# A helical minibinder against a Burkholderia EnvC family protein

The binder covered a mixed surface on its target, a Burkholderia protein of the EnvC family of murein hydrolase activators. Strands and a short helical turn presented hydrophobic side chains, bordered by charged residues and loops with exposed backbone.

Target sequence: MNWKMIPLLMAVVGSNVAHARSAAPPSAAPAELESPCVRRATGLSQGRSPDFMWPVQGELSSPPGRDRGIDIAGDVGAPVKAAADGVVVYAGSDLRGYGRLIIVRHDDVFLTAYANNRTMLVKEGDKVHKGQVIAELGRSGDGDARLHFEIRRGGYAVDPLIYLPARTTS

Starting binder, 69 residues: MSLYEKLKAVYREIKKESPKNQKGLYDFLISLHQGNIDESSLIEIIRKNFPDKAEEYIEKVSKVFEEMQ

In silico complex, binder last:
């Protein structure tokens, strides 16, 4: 009558339960929940910025210059819109690496820059409104149809994705 | 001559001497169009972007601010 010895199995099973010490692992990961990235981003966006809009519709495909602008893919000739109300403070092609470049000053803190345009529809001194077409999309230096877009805060480049509205569709 | 016009002349001099440093020229150009042109900010941009010529370019900027006194 030794088949009852199996009972106990038993203890072996119990041993398995001991593994369930579960490594309460889940709670050990809270560090990432308070991750600095959330505070970091929030800190950078403190203060009042214009309500920027996307200057062109298209896929993001730039090299990840996190502290720089973004490249937005589109079609050559696609409308490039002012991201907020402002005044055009520069419209020219002085800088060969930037092509036809427009800079809009929105306030004492924020500027936006729109590089690699095919056609500029505004001149230095012009007032612009948010959503106004200011240029037609051109080609970047590598020949792809991409707008280079920057937001400058106090003259320093910031990540535009912090300031632009969230995108749910392309 | 205004501060802006004097500094724009410095920008053109830097562009003539360092024409291939497009990023440094771009950052300087952006700084000229801020609401308040600030000597310290221009010096920082020069040091960051033109390390080999920083002292020369800083001198050009500093002279403009001295002349405006």
């Amino acid at each position: 009558m030794n088949w009852k010895m199996i009972p106990l199995l038993m203890a072996v099973v119990g041993s398995n339960v001991a593994h369930a010490r579960s490594a309460a692992p889940p709670s050990a990961a809270p560090a990432e929940l308070e991750s600095p990235c959330v505070r970091r981003a929030t800190g950078l966006s403190q203060g009042r910025s214009p309500d920027f809009m996307w200057p062109v519709q298209g896929e993001l495909s730039s090299p990840p210059g996190r502290d720089r602008g973004i490249d937005i893919a589109g079609d050559v000739g696609a409308p490039v819109k002012a991201a907020a109300d402002g005044v055009v403070v520069y419209a020219g092609s002085d800088l060969r690496g930037y092509g036809r470049l427009i800079i809009v000053r929105h306030d004492d803190v924020f500027l936006t820059a729109y590089a690699n345009n095919r056609t500029m529809l505004v001149k230095e001194g012009d007032k612009v409104h948010k959503g106004q077409v200011i240029a037609e999309l051109g080609r970047s230096g590598d020949g792809d149809a991409r707008l280079h877009f920057e937001i400058r805060r106090g003259g320093y480049a910031v990540d535009p994705l912090i300031y632009l509205p969230a995108r749910t569709t392309s | 001559m205004s501060l802006y016009e004097k500094l724009k002349a410095v920008y053109r001099e830097i562009k003539k001497e360092s024409p291939k440093n497009q990023k440094g020229l771009y950052d300087f150009l952006i700084s000229l169009h801020q609401g308040n042109i600030d000597e310290s900010s221009l010096i920082e941009i020069i040091r960051k972007n033109f390390p080999d010529k920083a002292e020369e370019y800083i001198e050009k900027v500093s002279k403009v601010f001295e002349e405006m006194q």

The binder's helix 2 lay across target L95, Y98, L101 and I103, with helix 1 alongside target D94 and the loop after helix 2 against target G154 and G155. Throughout, residues numbered below 50 are the binder's and those above 60 are the target's.

All structures and binding effects were computed, not measured. Each trial was built on and compared with the baseline, the best design up to that point.

## The end of helix 2 and the glycine loop

Trial 1 was K23Q+H33P+Q34P. Binder K23 had grazed target Y98, H33 had hydrogen-bonded to the V89 backbone, and Q34 had lain against G154 and G155, bonding to the latter's backbone. Predicted affinity fell. Q23 bonded to Y98 and the P34 backbone to R105, but both original backbone bonds vanished. Proline cannot donate hydrogen bonds and may also have strained the helix end.

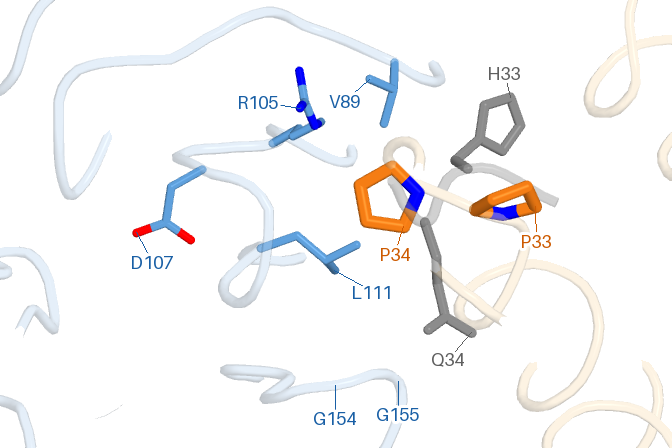
H33P and Q34P near target V89, R105 and G155, with old side chains gray, new ones orange and target residues blue. In every panel, a dashed line is a polar contact in that particular model; the text goes by what most predictions agree on, which may be fewer bonds.

Trial 2, I30F+Q34L, replaced Q34 again, along with the isoleucine resting on target I103 and R152. The variant was predicted to bind more weakly. F30 additionally reached L111 and A113, while L34 retained only G154. The wider hydrophobic contact apparently did not offset the lost G155 bond.

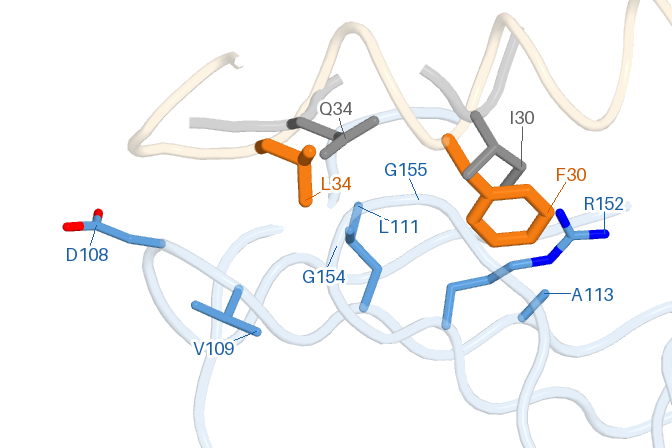
I30F and Q34L with target L111, A113, R152 and G154.

In trial 3, K15A+Q34L+G35E, the swaps involved Q34, a lysine bonded to the target D94 backbone and a glycine skirting R105 and D108. The modelled interaction got weaker. A15 made no lasting contact, and L34 touched L111 and both glycines without hydrogen bonding. E35 paired with R105 but approached the like-charged D108, which may have offset that gain.

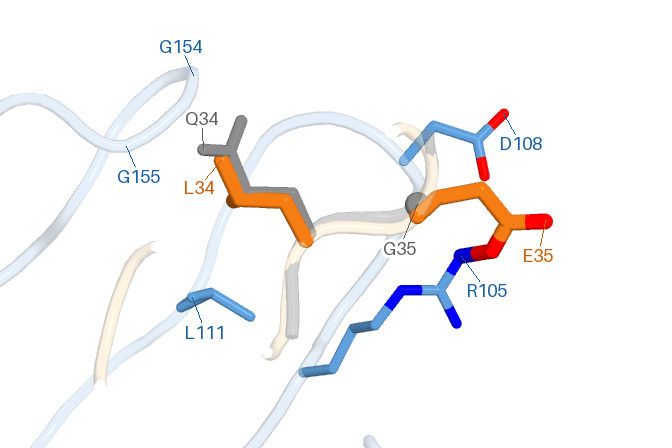
Q34L and G35E with target R105, D108, L111 and G155.

## Helix 1 and the surface around D94

Trial 4 introduced K15E+Q22M. Besides K15's hold on target D94, this concerned Q22, which had rested on L95 and bonded to the backbone of R96 and G97. The swaps were predicted to destabilize the complex severely, and the binder could not be placed reliably. Glutamate may have repelled D94, and methionine lacks glutamine's polar tip.

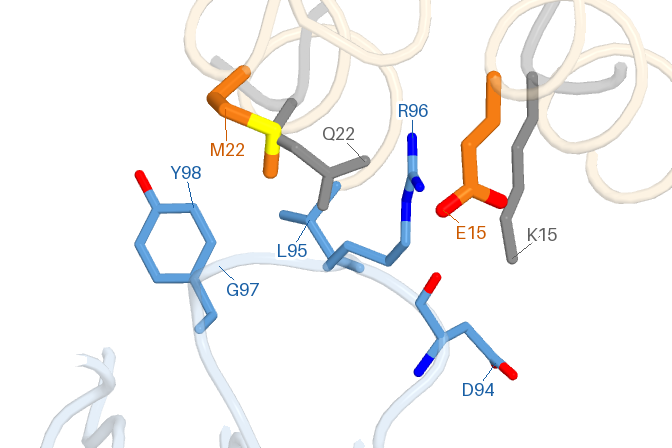
K15E and Q22M with target D94, L95, R96 and G97.

Trial 5 combined Y11F+P19L+Q34N. Binder Y11 had brushed target D94 and L95, P19 had brushed R96, and Q34 had gripped G155. Weaker binding was predicted. F11 settled against D94 and L95, and D27 gained a salt bridge to R68, though K48 came near that same positive charge. L19 had no stable partner, and N34, one methylene shorter than glutamine, was probably too short for the G155 bond.

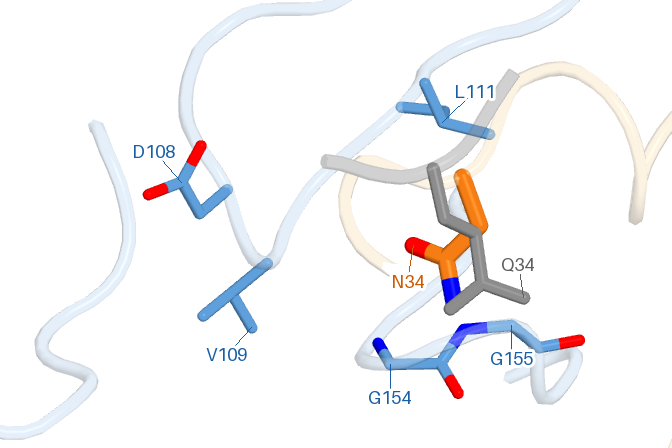
Q34N with target L111, G154 and G155.

Trial 6, Y4Q+P19A, changed two peripheral residues that had only glanced off target E124 and R96, respectively. The pair was predicted to boost binding and was carried into a new baseline. Neither new residue held a persistent contact, and I30 lost its contact with I103, so the contacts did not explain the gain.

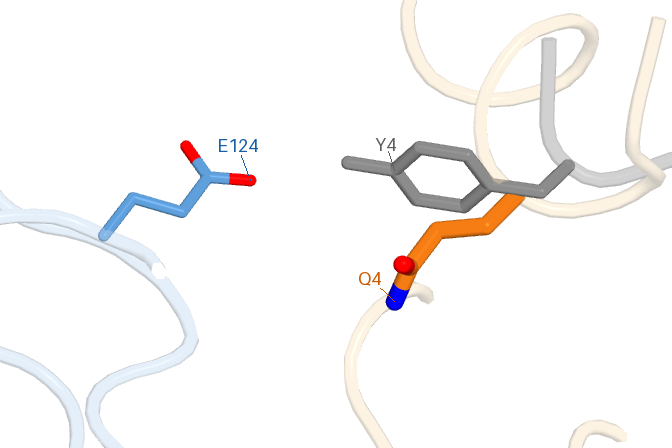
Y4Q with target E124.

## Helix 2 and the hydrophobic center

Trial 7 made L25Y+L29F, where L25 had leaned on target L95, and L29 on Y90 and I103. Predicted affinity dropped. Y25 scarcely met L95, F29 exchanged I103 for L95, and Q22 lost its hold on L95, R96 and G97. The larger rings may have pushed the start of the helix out of position.

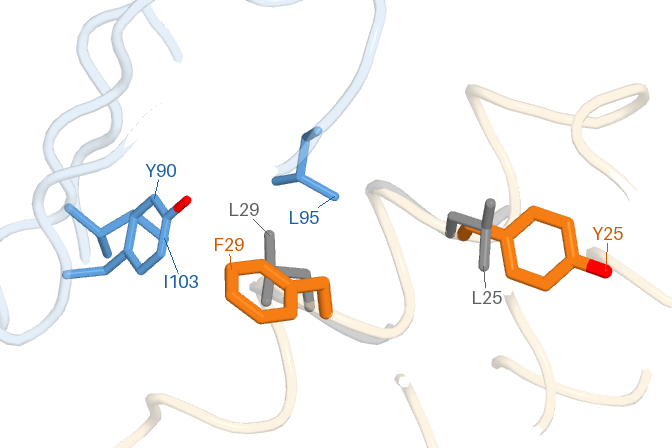
L25Y and L29F with target Y90, L95 and I103, the old binder superimposed on the new pose.

Trial 8 was D27N+I30T+H33D. Binder D27 had formed a salt bridge with target R152, I30 had lain against that arginine, and H33 had bonded to V89. The combination was predicted to diminish binding. N27 and T30 both hydrogen-bonded to R152, while D33 touched V89 without the backbone bond, which binder K8 now supplied. Neutral hydrogen bonds may have been poor substitutes for an ion pair and a hydrophobic side chain.

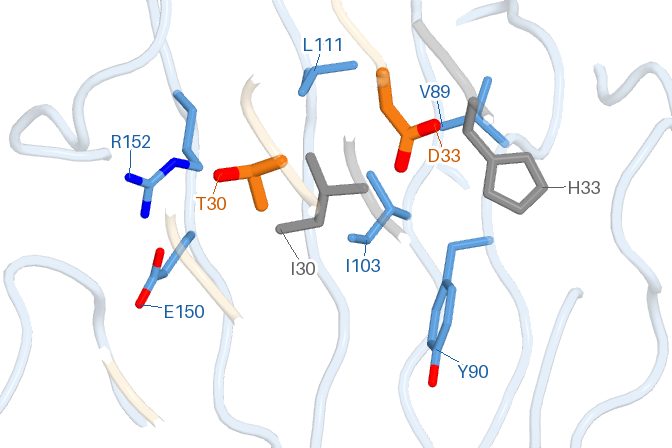
I30T and H33D with target V89, I103 and R152.

Trial 9, Y11E+Q34H, altered the tyrosine on the fringe of target D94 and L95 and the glutamine then engaging L111, G154 and G155. The modelled interaction became far weaker, with no dependable binding arrangement. Another acid near D94, or a ring unable to reproduce glutamine's backbone bond, could have been responsible.

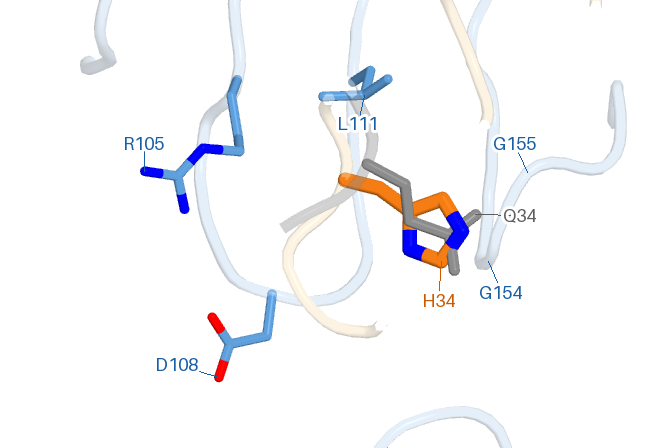
Q34H with target L111, G154 and G155.

In trial 10, Q22F+L29E replaced the partner of the target R96 and G97 backbone and the leucine covering Y90 and I103. Predicted affinity fell steeply. F22 touched only R96, E29 shifted to L95, and L25 lost L95. The likely costs were the missing backbone bonds and a charge placed on hydrophobic surface.

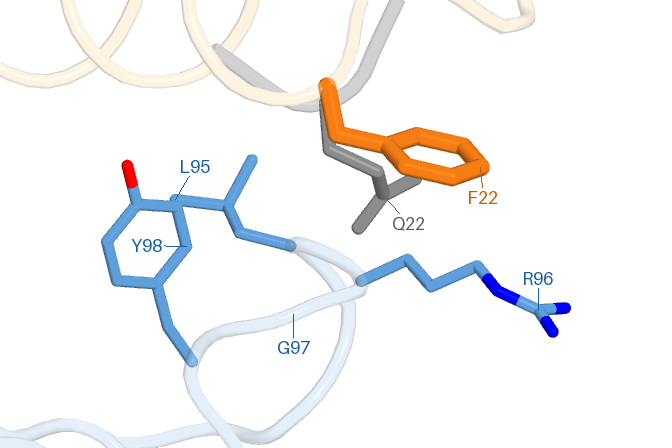
Q22F with target L95, R96 and G97.

Trial 11 brought together Q22E+K23E+H33S. Binder Q22 had held target L95, R96 and G97, K23 had been marginally in touch with D67 and Y98, and H33 had bonded to V89. This design was predicted to bind much more tightly and became the baseline. E22 kept both backbone bonds and added contact with R96, while E23 formed a salt bridge with R68 and a hydrogen bond with Y98. S33 still touched V89 and bonded through its backbone to R105, and K8 took over the V89 backbone bond. Acids plausibly suited this arginine-bearing patch, although no swap was tested alone.

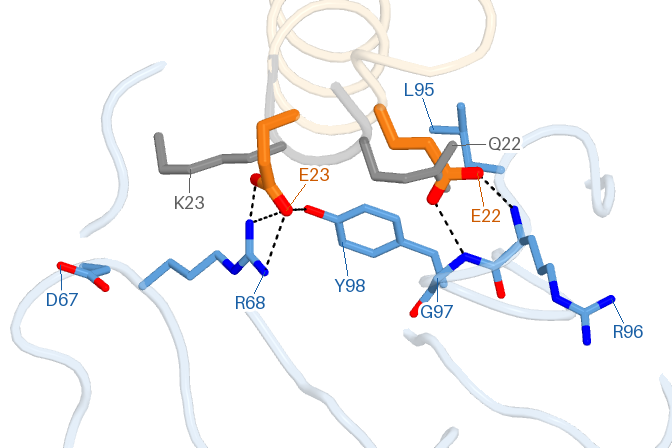
Q22E and K23E with target R68, R96, G97 and Y98.

Trial 12 was L25S+Y26I. Binder L25 had covered target L95, while Y26 had nestled among L95, Y98, L101 and E150, hydrogen-bonding to the last. The swaps were predicted to destabilize the complex. S25 hardly reached L95, and I26 kept only L95 and Y98. Shorter side chains presumably underfilled the site, and isoleucine offered E150 no hydroxyl.

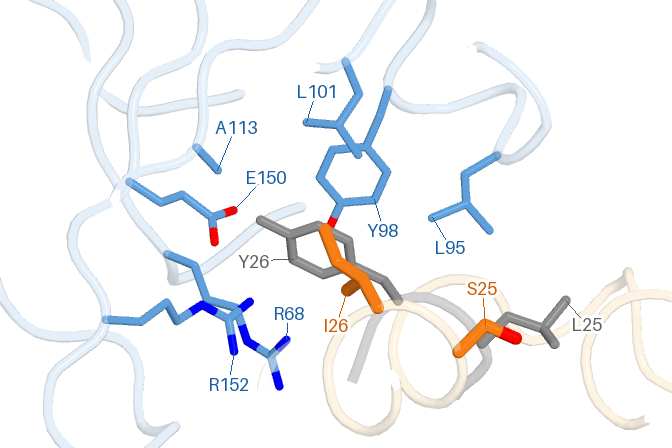
L25S and Y26I with target L95, Y98, L101 and E150.

Trial 13, E22Y+D27N, exchanged two acids, one bonded to the target R96 and G97 backbone, the other paired with R152. Binding was predicted to be much weaker. Y22 merely lay against R96, and N27 almost lost touch with R152. A new salt bridge from K15 to D94 apparently could not replace those anchors.

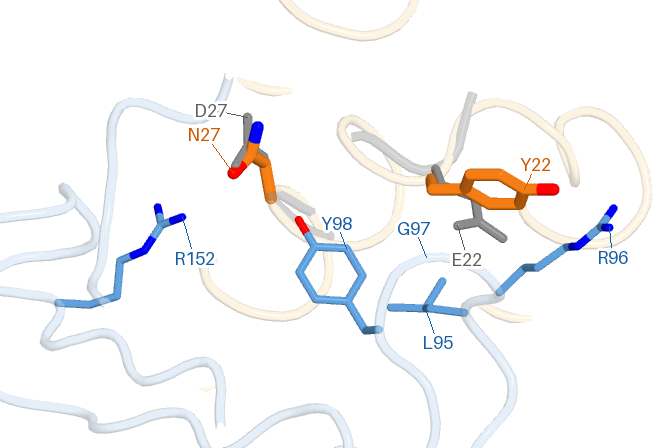
E22Y and D27N with target R96, G97 and R152.

Trial 14 applied Y26A+G35E to the tyrosine spanning target L95, Y98, L101 and E150 and the glycine near R105 and D108. Predicted affinity declined sharply. The binder shifted, A26 reached only Y98, and E35 again paired with R105 beside D108. Emptying the tyrosine's site was probably the main cost, consistent with the milder predicted loss in the trial containing isoleucine.

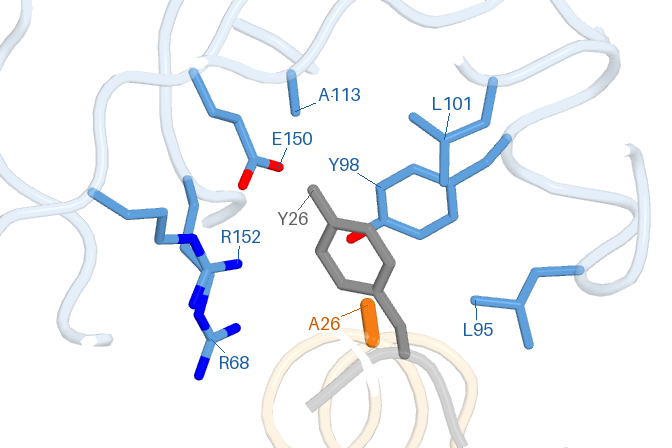
Y26A with target L95, Y98, L101 and E150.

Trial 15, E22Y+Y26E+L29D, changed three residues that together had covered the target from Y90 and I103 to G97 and E150. It was predicted to diminish binding greatly, and no trustworthy complex emerged. Acids at 26 and 29 would have faced hydrophobic surface, with E26 also near E150, and tyrosine at 22 had already failed to keep the backbone bonds.

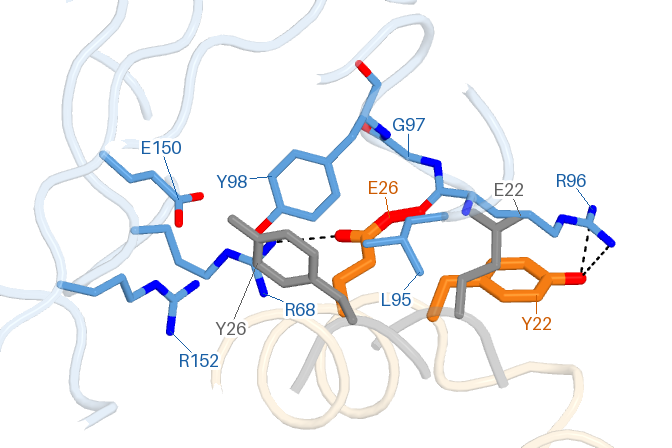
E22Y and Y26E with target L95, R96, Y98 and E150.

## The V89 strand and its neighbors

Trial 16 was Q4K+L29H+S33H. Binder Q4 had skimmed target V89 and R105, L29 had covered Y90 and I103, and S33 had touched V89 and bonded to R105. The modelled interaction weakened greatly. K4 found no consistent partner, H29 lost I103, and H33 touched V89 and Y90 without the R105 bond. K8 also lost its V89 bond and a salt bridge to E124. The two rings may have fitted this strand poorly.

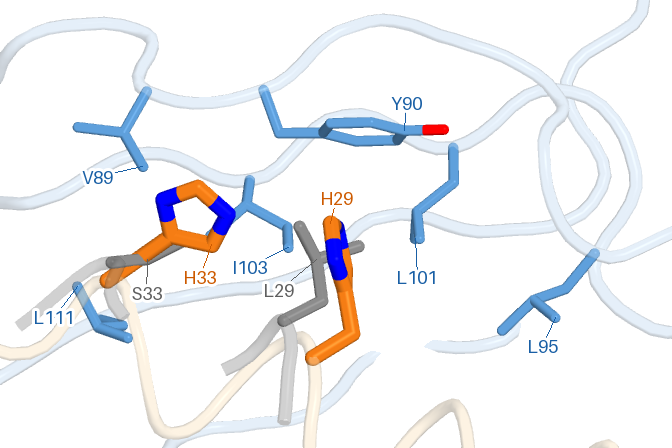
L29H and S33H with target V89, Y90 and I103.

Trial 17, S33Y+G35N, replaced the same serine and the glycine bordering target R105 and D108. The design was predicted to bind more weakly. Y33 lay against V89 and Y90, and N35 against D108, but the R105 bond, both K8 links and L29's contact with I103 disappeared. The resemblance to trial 16 suggested that bulk at 33 disturbed its neighbors.

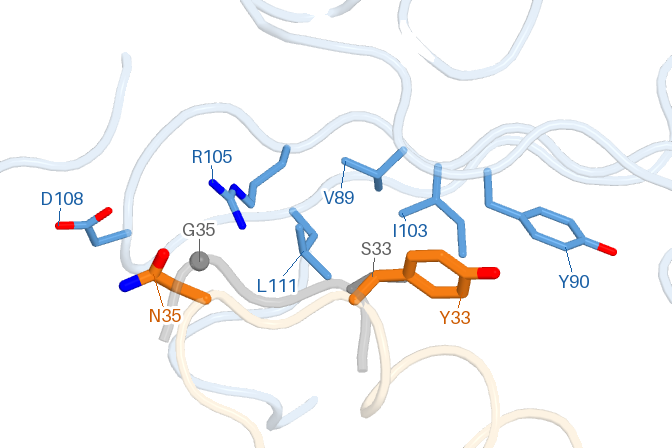
S33Y and G35N with target V89, Y90, R105 and D108.

Trial 18 combined Y11K+L29K+Q34M. Binder Y11 had lightly met target Y90, D94 and L95, L29 had covered Y90 and I103, and Q34 had bonded to G155. A large fall in affinity was predicted. K11 made no durable contact, whereas K29 retained leucine's partners and added a salt bridge to D94. M34 spread onto V109 but lost the G155 bond. That loss and the cost of partly burying a lysine may have outweighed the additions.

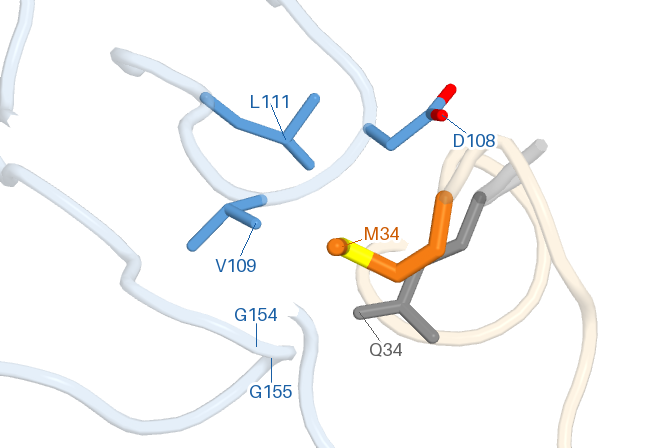
Q34M with target V109, L111, G154 and G155, the old binder superimposed on the new pose.

Trial 19, Q4Y+E22Q+Q34P, involved Q4 near target V89 and R105, E22 on L95, R96 and G97, and Q34 on L111, G154 and G155. The swaps were predicted to destabilize the complex strongly. Y4 bonded to the V89 backbone, but Q22 kept only its R96 backbone bond and L95 contact, P34 left the glycines, and S33 lost R105. Loosening both ends of helix 2 was the likely cause.

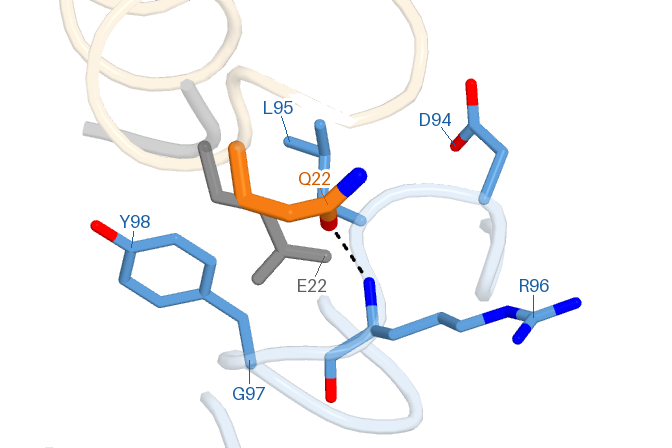
E22Q with target L95, R96 and G97.

## The interface as a whole

The best design came from trial 11 and carried Y4Q+P19A+Q22E+K23E+H33S. It was predicted to bind far more tightly than the start, with a confidently modelled interface.

Final binder: MSLQEKLKAVYREIKKESAKNEEGLYDFLISLSQGNIDESSLIEIIRKNFPDKAEEYIEKVSKVFEEMQ

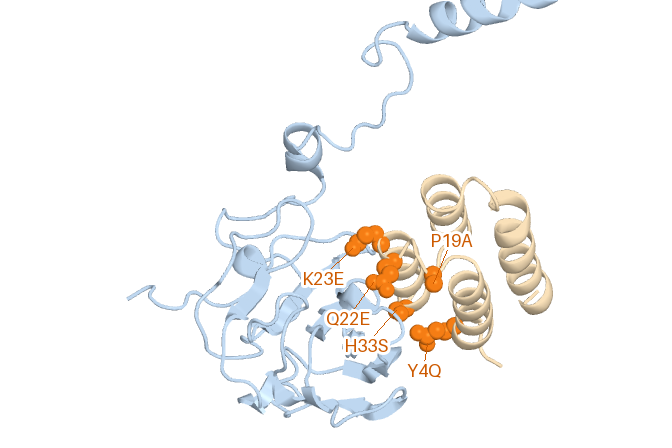
The final complex, with the target pale blue, the binder pale orange and side chains differing from the start as orange spheres.

Because swaps always came in groups, preferences at single positions remain inferences. The predictions favor a hydrophobic center on helix 2: tyrosine at 26 to fill the site among target L95, Y98 and L101 and bond to E150, with aliphatic residues at 25, 29 and 30 covering L95, Y90, I103 and L111.

Around it, they favor acids at binder 22, 23 and 27, facing the target R96 and G97 backbone, R68 and R152, respectively. Lysines at 8 and 15 serve V89, E124 and D94, a small serine suits 33, and glutamine at 34 reaches the G155 backbone. The predictions argue against shrinking Y26, placing charges or rings at 29, putting aromatics at 22, bringing helix 1 acids near D94, and trading Q34's hydrogen bond for extra hydrophobic contact.